# Designing a helical minibinder against a histidine kinase/HSP90-like ATPase domain

The chemical problem at this site is to cover exposed leucines and a methionine while accommodating the acidic and basic side chains around them. The target is a histidine kinase/HSP90-like ATPase domain-containing protein from Geodermatophilaceae, and the 63-residue binder approaches it with two helices. All structures and binding changes here are computational predictions, with nothing measured at the bench.

Target sequence: MDTDAWEQEPSPEVRGGNIWSWDIGSASQLAAMRAEIRGLLQLAHLAPGDSDDSLAEPFLLAVDELASNGLRHGCQPVRAQVIVSRSELLVEVSDAKPAGVPELVTGRRPEHGGMGLLLVARLSTAHGWLRMAGRKVVWAYWCRSRAGAGQGA

Starting binder: MASEKERAEILLKIFARAVASIEAFLEGSDLSEDEKQARYQHRRERINERLGRLWKELEEAAR

Substitutions are always in the binder, and each mutant is compared with the parent sequence, the best design up to that point.

## G to A at position 52

This substitution is expected to help, and it is kept. G52, in the second helix, only grazes the target, whereas alanine rests against target M115. The methyl group probably adds hydrophobic contact and steadies the helix, although binder L11 loses its own contact with M115.

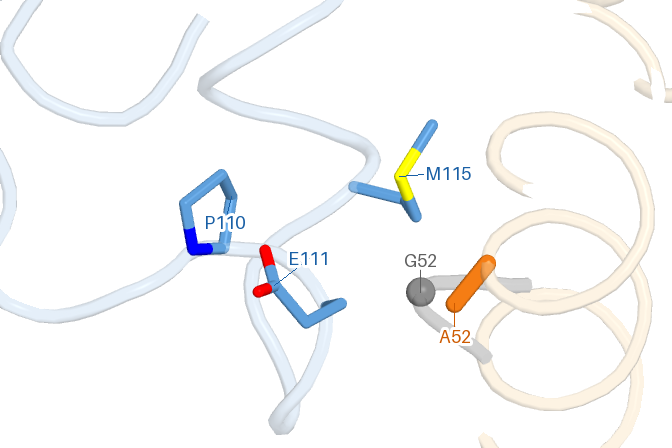
G to A at position 52 near target P110, E111 and M115, with the old side chain gray, the new one orange and target residues blue. Each close-up shows one of several predicted models, with close polar atoms joined by dashes; the text counts only contacts that most of the models share.

## A to M at position 8

The mutant ranks lower. A8, in the first helix, sits against target R122 and L123. With methionine no reliable pose emerges, perhaps because the long side chain cannot fit there.

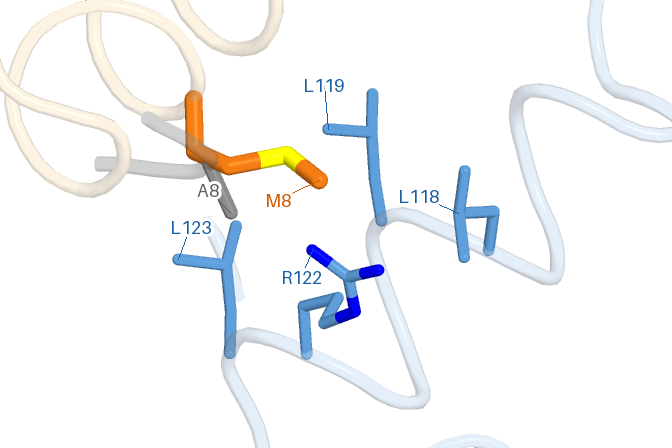
A to M at position 8 near target L118, L119, R122 and L123.

## E to W at position 4, L to R at position 11

These substitutions are expected to hurt badly, and the placement becomes uncertain. They remove E4's salt bridge to target R122 and put a charge where L11 meets target L119. Either could be responsible.

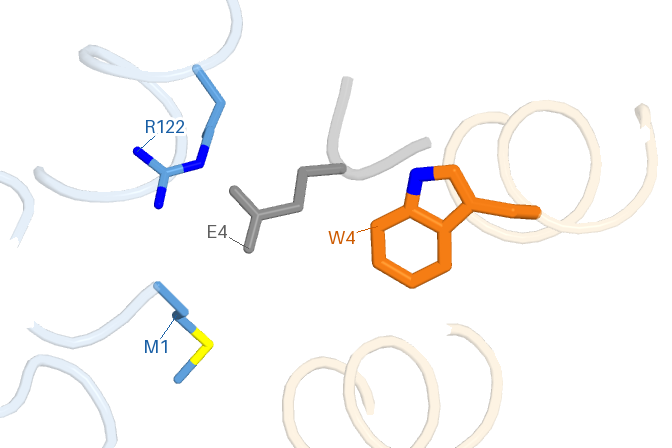
E to W at position 4, overlaid on the parent pose, near target M1 and R122.

## K to Y at position 5, E to Q at position 23, R to I at position 44

This mutant ranks far lower, with no dependable pose. K5 is peripheral, but E23 pairs with target R34 and R38, and R44 with target D64 and E65. Neutralizing both plausibly removes attractions that orient the helices.

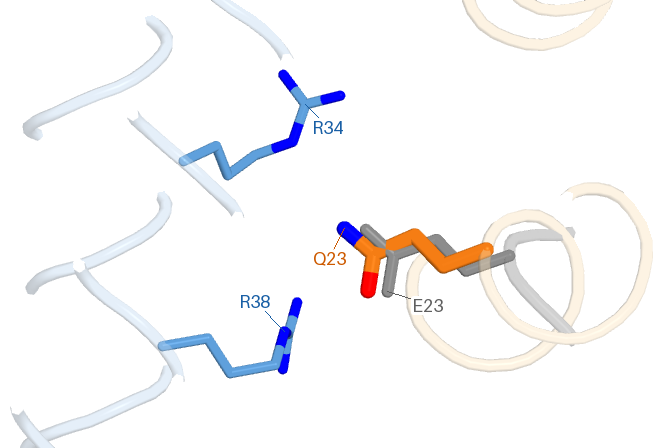
E to Q at position 23, overlaid on the parent pose, near target R34 and R38.

## L to M at position 12, F to Y at position 15

Together these are expected to help greatly, and both enter the parent sequence. M12 keeps leucine's contacts with target E57, P58, L61 and L123, and Y15 stays on L61. Elsewhere, binder Q37 gains a hydrogen bond to target R34, while Y40 and R44 settle against target D64. The benefit may come from subtle reseating, and neither substitution can claim it alone.

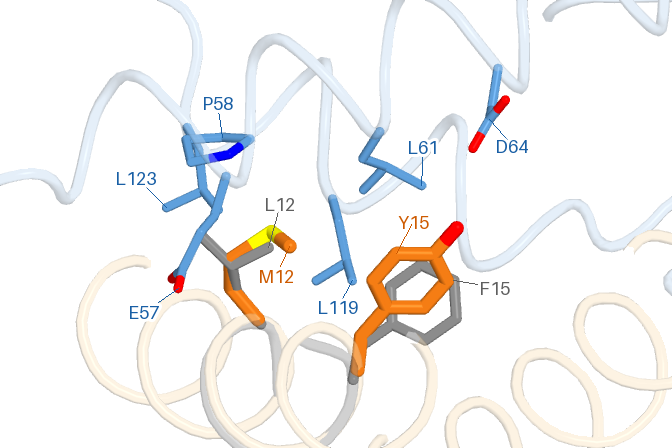
L to M at position 12 and F to Y at position 15 near target E57, P58, L61, D64, L119 and L123.

## E to Y at position 4, Y to R at position 40, L to M at position 51

The combination ranks much lower and cannot be placed with confidence. L51 hardly reaches the target, so the likelier costs are E4's salt bridge and Y40's contacts with target R34 and D64. An arginine beside R34 could also be repelled.

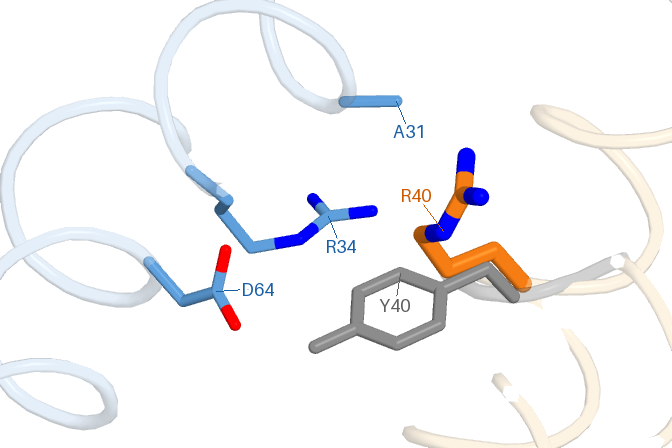
Y to R at position 40, overlaid on the parent pose, near target A31, R34 and D64.

## L to Y at position 26

Tyrosine here is expected to hurt considerably. Neither side chain makes lasting contact with the target, so direct contacts do not explain the result. The effect may travel through helix packing, since binder Q37 loses its hydrogen bond to target R34.

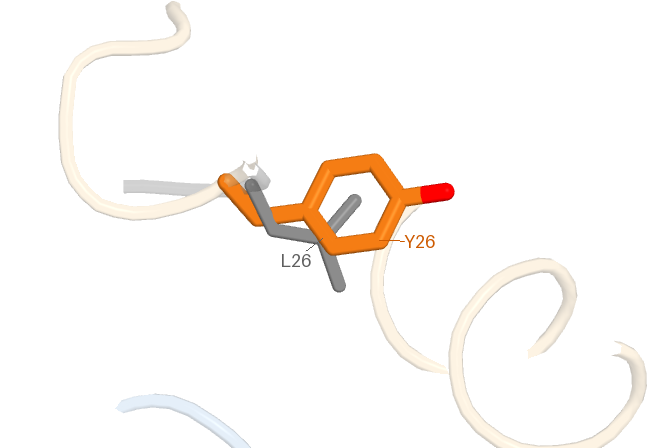
L to Y at position 26, with the parent overlaid on the new pose and no target residue close enough to draw.

## L to A at position 11, A to D at position 16, R to W at position 44

This mutant ranks far lower and has no settled pose. Alanine shortens the side chain covering target L119, aspartate brings negative charge toward target E57, and tryptophan cannot replace the salt bridge to target E65. All are plausible liabilities.

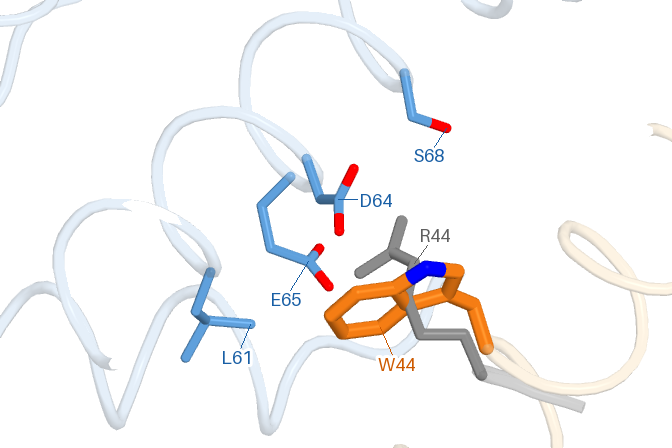
R to W at position 44, overlaid on the parent pose, near target L61, D64, E65 and S68.

## E to Q at position 45, N to S at position 48, L to Y at position 51

These second-helix substitutions are expected to hurt substantially. The binder shifts, with Y51 reaching target M115 and S48 hydrogen-bonding to that residue's backbone. Those gains apparently fail to offset losses that include E45's salt bridge to target R72 and N48's hydrogen bond to target E65.

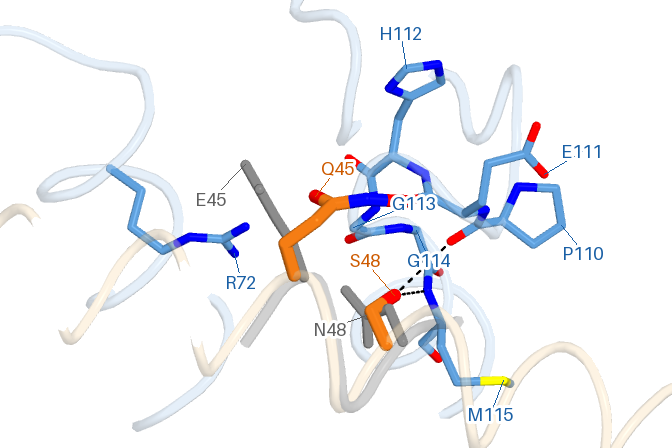
N to S at position 48 and E to Q at position 45 near target R72 and P110 through M115, with the parent overlaid on the new pose.

## E to N at position 4, Q to I at position 37, Y to Q at position 40

The mutant ranks much lower. In a shifted pose, N4 only brushes target R122, I37 loses glutamine's contacts with target A27 and R34, and Q40 disengages. Both ends of the interface appear to loosen.

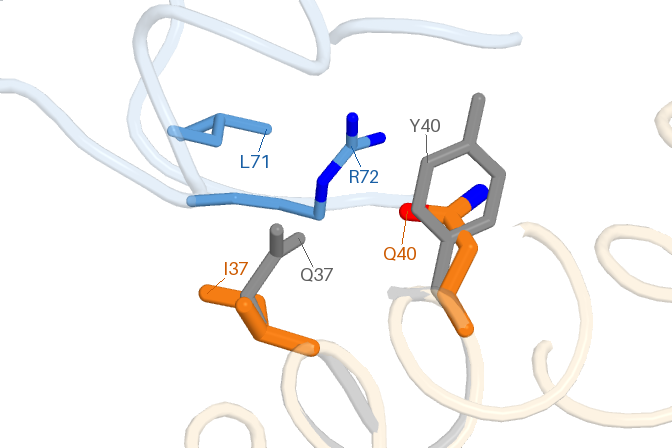
Q to I at position 37 and Y to Q at position 40 near target L71 and R72, with the parent overlaid on the new pose.

## E to K at position 23, E to R at position 45

Reversing these charges is expected to hurt severely, and no reliable pose remains. E23 pairs with target R34 and R38, and E45 with target R72, so both attractions probably turn into repulsions.

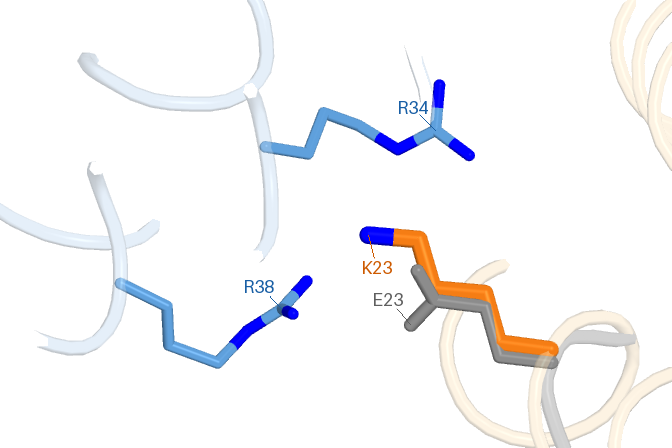
E to K at position 23, overlaid on the parent pose, near target R34 and R38.

## E to W at position 4, R to K at position 44

This pair ranks far lower. W4 lies against target R122 without a salt bridge, while K44 forms salt bridges to target D64 and E65. The missing charge at position 4 may be the cost, but lysine also lacks arginine's broad hydrogen-bonding group.

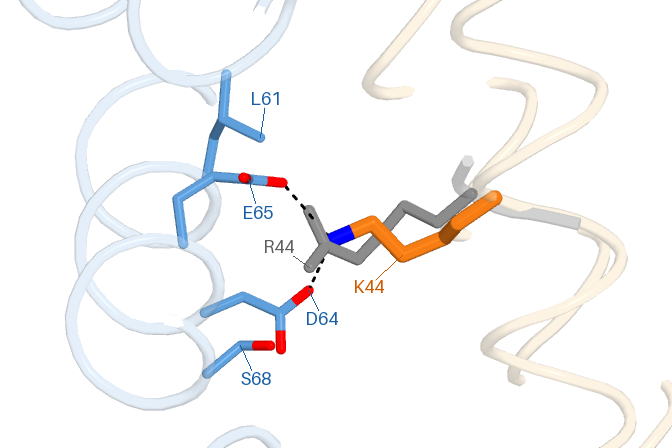
R to K at position 44 near target L61, D64, E65 and S68.

## A to P at position 8, Y to S at position 15, Q to H at position 37

The mutant ranks about level with the parent sequence, which stays in place. P8 still meets target R122 and L123, but S15 largely leaves target L61 and H37 loses the bond to target R34. The binder shifts, and new contacts from E23 to target A31 and Y40 to target A27 may compensate.

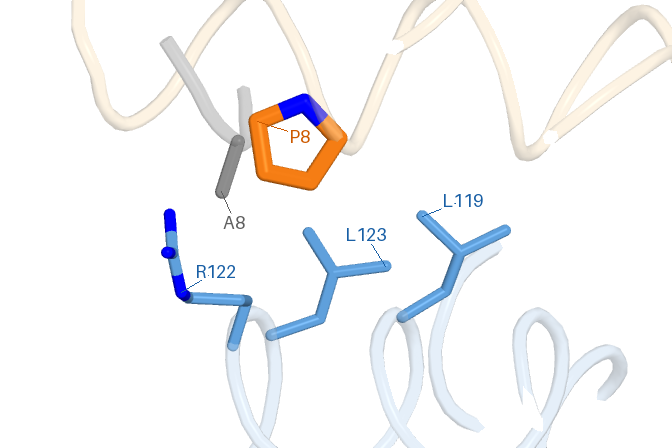
A to P at position 8 near target L119, R122 and L123.

## E to V at position 9

Valine is expected to make little difference and is not kept. Both side chains merely skim target L123, so the added hydrophobicity probably has little to bury against.

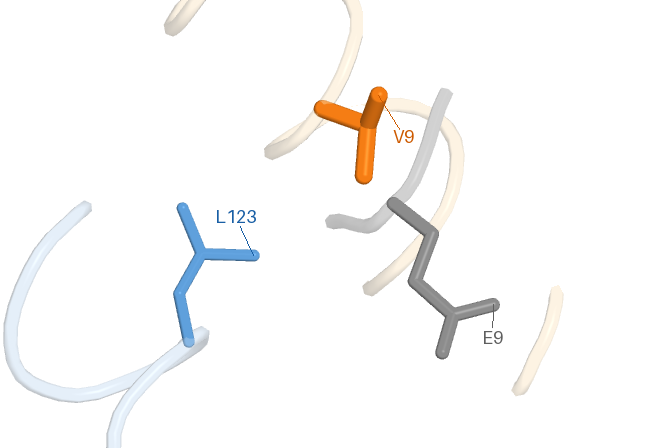
E to V at position 9 near target L123.

## Y to K at position 40

This substitution alone is expected to hurt badly. Y40 lies against target R34 and D64 and hydrogen-bonds to D64, whereas lysine holds no lasting contact. The ring and hydroxyl seem to suit this mixed-charge surface better than a flexible cation.

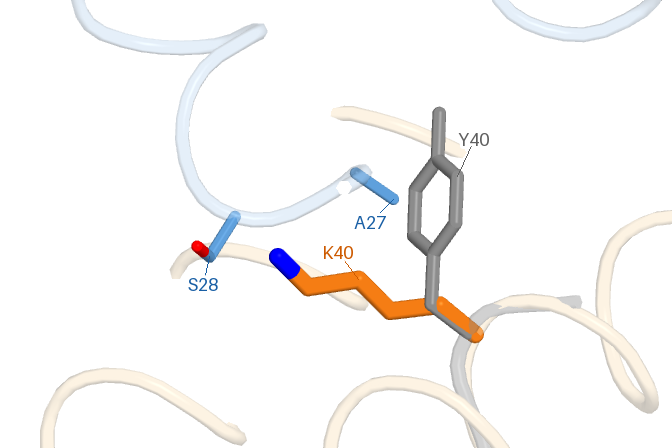
Y to K at position 40 near target A27 and S28, with the parent overlaid on the new pose.

## E to I at position 9, M to T at position 12

The mutant ranks much lower. I9 remains peripheral, while T12 loses methionine's contact with target L61 and the binder shifts. Since valine is tolerated at position 9, the shorter, more polar threonine is the likelier cause.

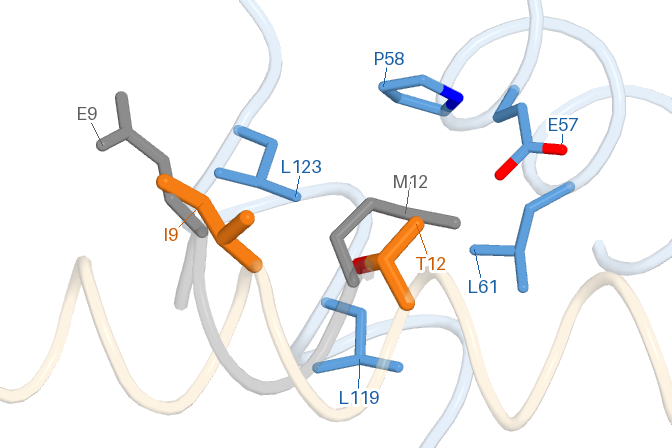
M to T at position 12 and E to I at position 9 near target E57, P58, L61, L119 and L123.

## E to Q at position 4, R to L at position 44

These substitutions are expected to hurt greatly. Q4 hydrogen-bonds to target R122 in place of the salt bridge, and L44 loses the pairing with target E65. The pose otherwise changes little, which suggests that one or both charges matter.

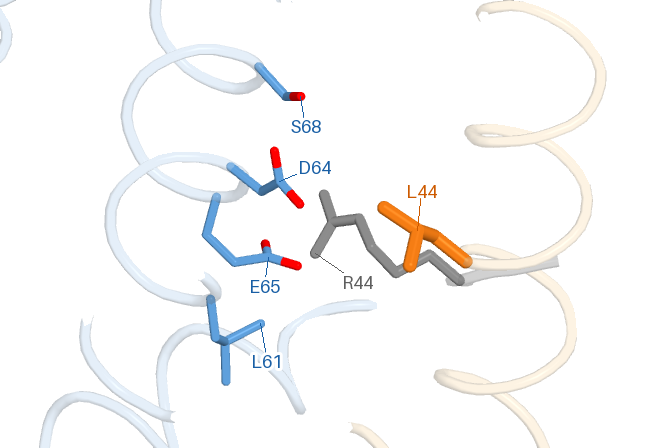
R to L at position 44 near target L61, D64, E65 and S68.

## A to V at position 8, D to N at position 34, N to D at position 48

This mutant ranks higher and becomes the parent sequence. V8 keeps the contacts with target R122 and L123, and binder N34 sits clear of the target. D48 moves from target M115 to G113 and trades a hydrogen bond to E65 for a nearby like charge. The pose shifts, however, letting binder Y15 lean on target D64 and hydrogen-bond to E65, which may outweigh that repulsion. The individual contributions are unresolved.

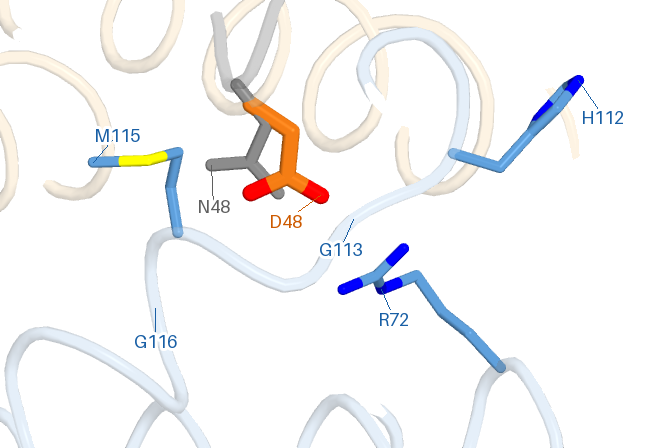
N to D at position 48 near target R72, H112, G113, M115 and G116, with the parent overlaid on the new pose.

## A to F at position 16, E to D at position 23

The pair is expected to help, and both are kept. A16 has no steady contact in the shifted pose, but phenylalanine reaches target E57, L60 and L61. D23 retains target A31 and the R34 salt bridge while escaping glutamate's proximity to target D64. Added burial and reduced repulsion could each contribute.

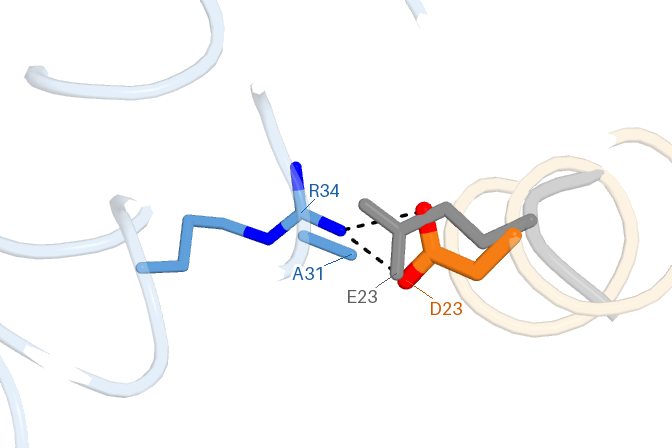
E to D at position 23 near target A31 and R34.

## What this target wants from a binder

That last mutant is the best overall, ranking far above the starting binder with a confidently predicted interface.

Final binder: MASEKERVEILMKIYFRAVASIDAFLEGSDLSENEKQARYQHRRERIDERLARLWKELEEAAR

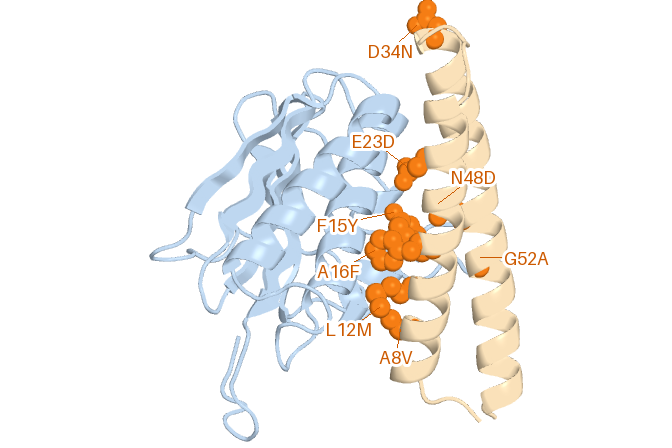
The final complex, with the target pale blue, the binder pale orange and side chains that differ from the start as orange spheres.

The predictions favor a hydrophobic center. Binder M12, Y15 and F16 surround target L61, L11 covers L119, and a compact residue at position 8 meets L123. On the second helix, L51, A52 and W55 gather around target M115. Y15 adds hydrogen bonds to target D64 and E65, although one mutant tolerates its loss.

Around that center, they favor complementary charges: an acid at position 4 for target R122, another at 23 for R34, and arginine at 44 for D64 and E65. That evidence comes from combined substitutions. Tyrosine at position 40 has more direct support, and in the final pose it contacts target A27, L30, S68 and R72.

The predictions disfavor removing or reversing those charges, as well as methionine at position 8, tyrosine at 26, lysine at 40 and probably threonine at 12.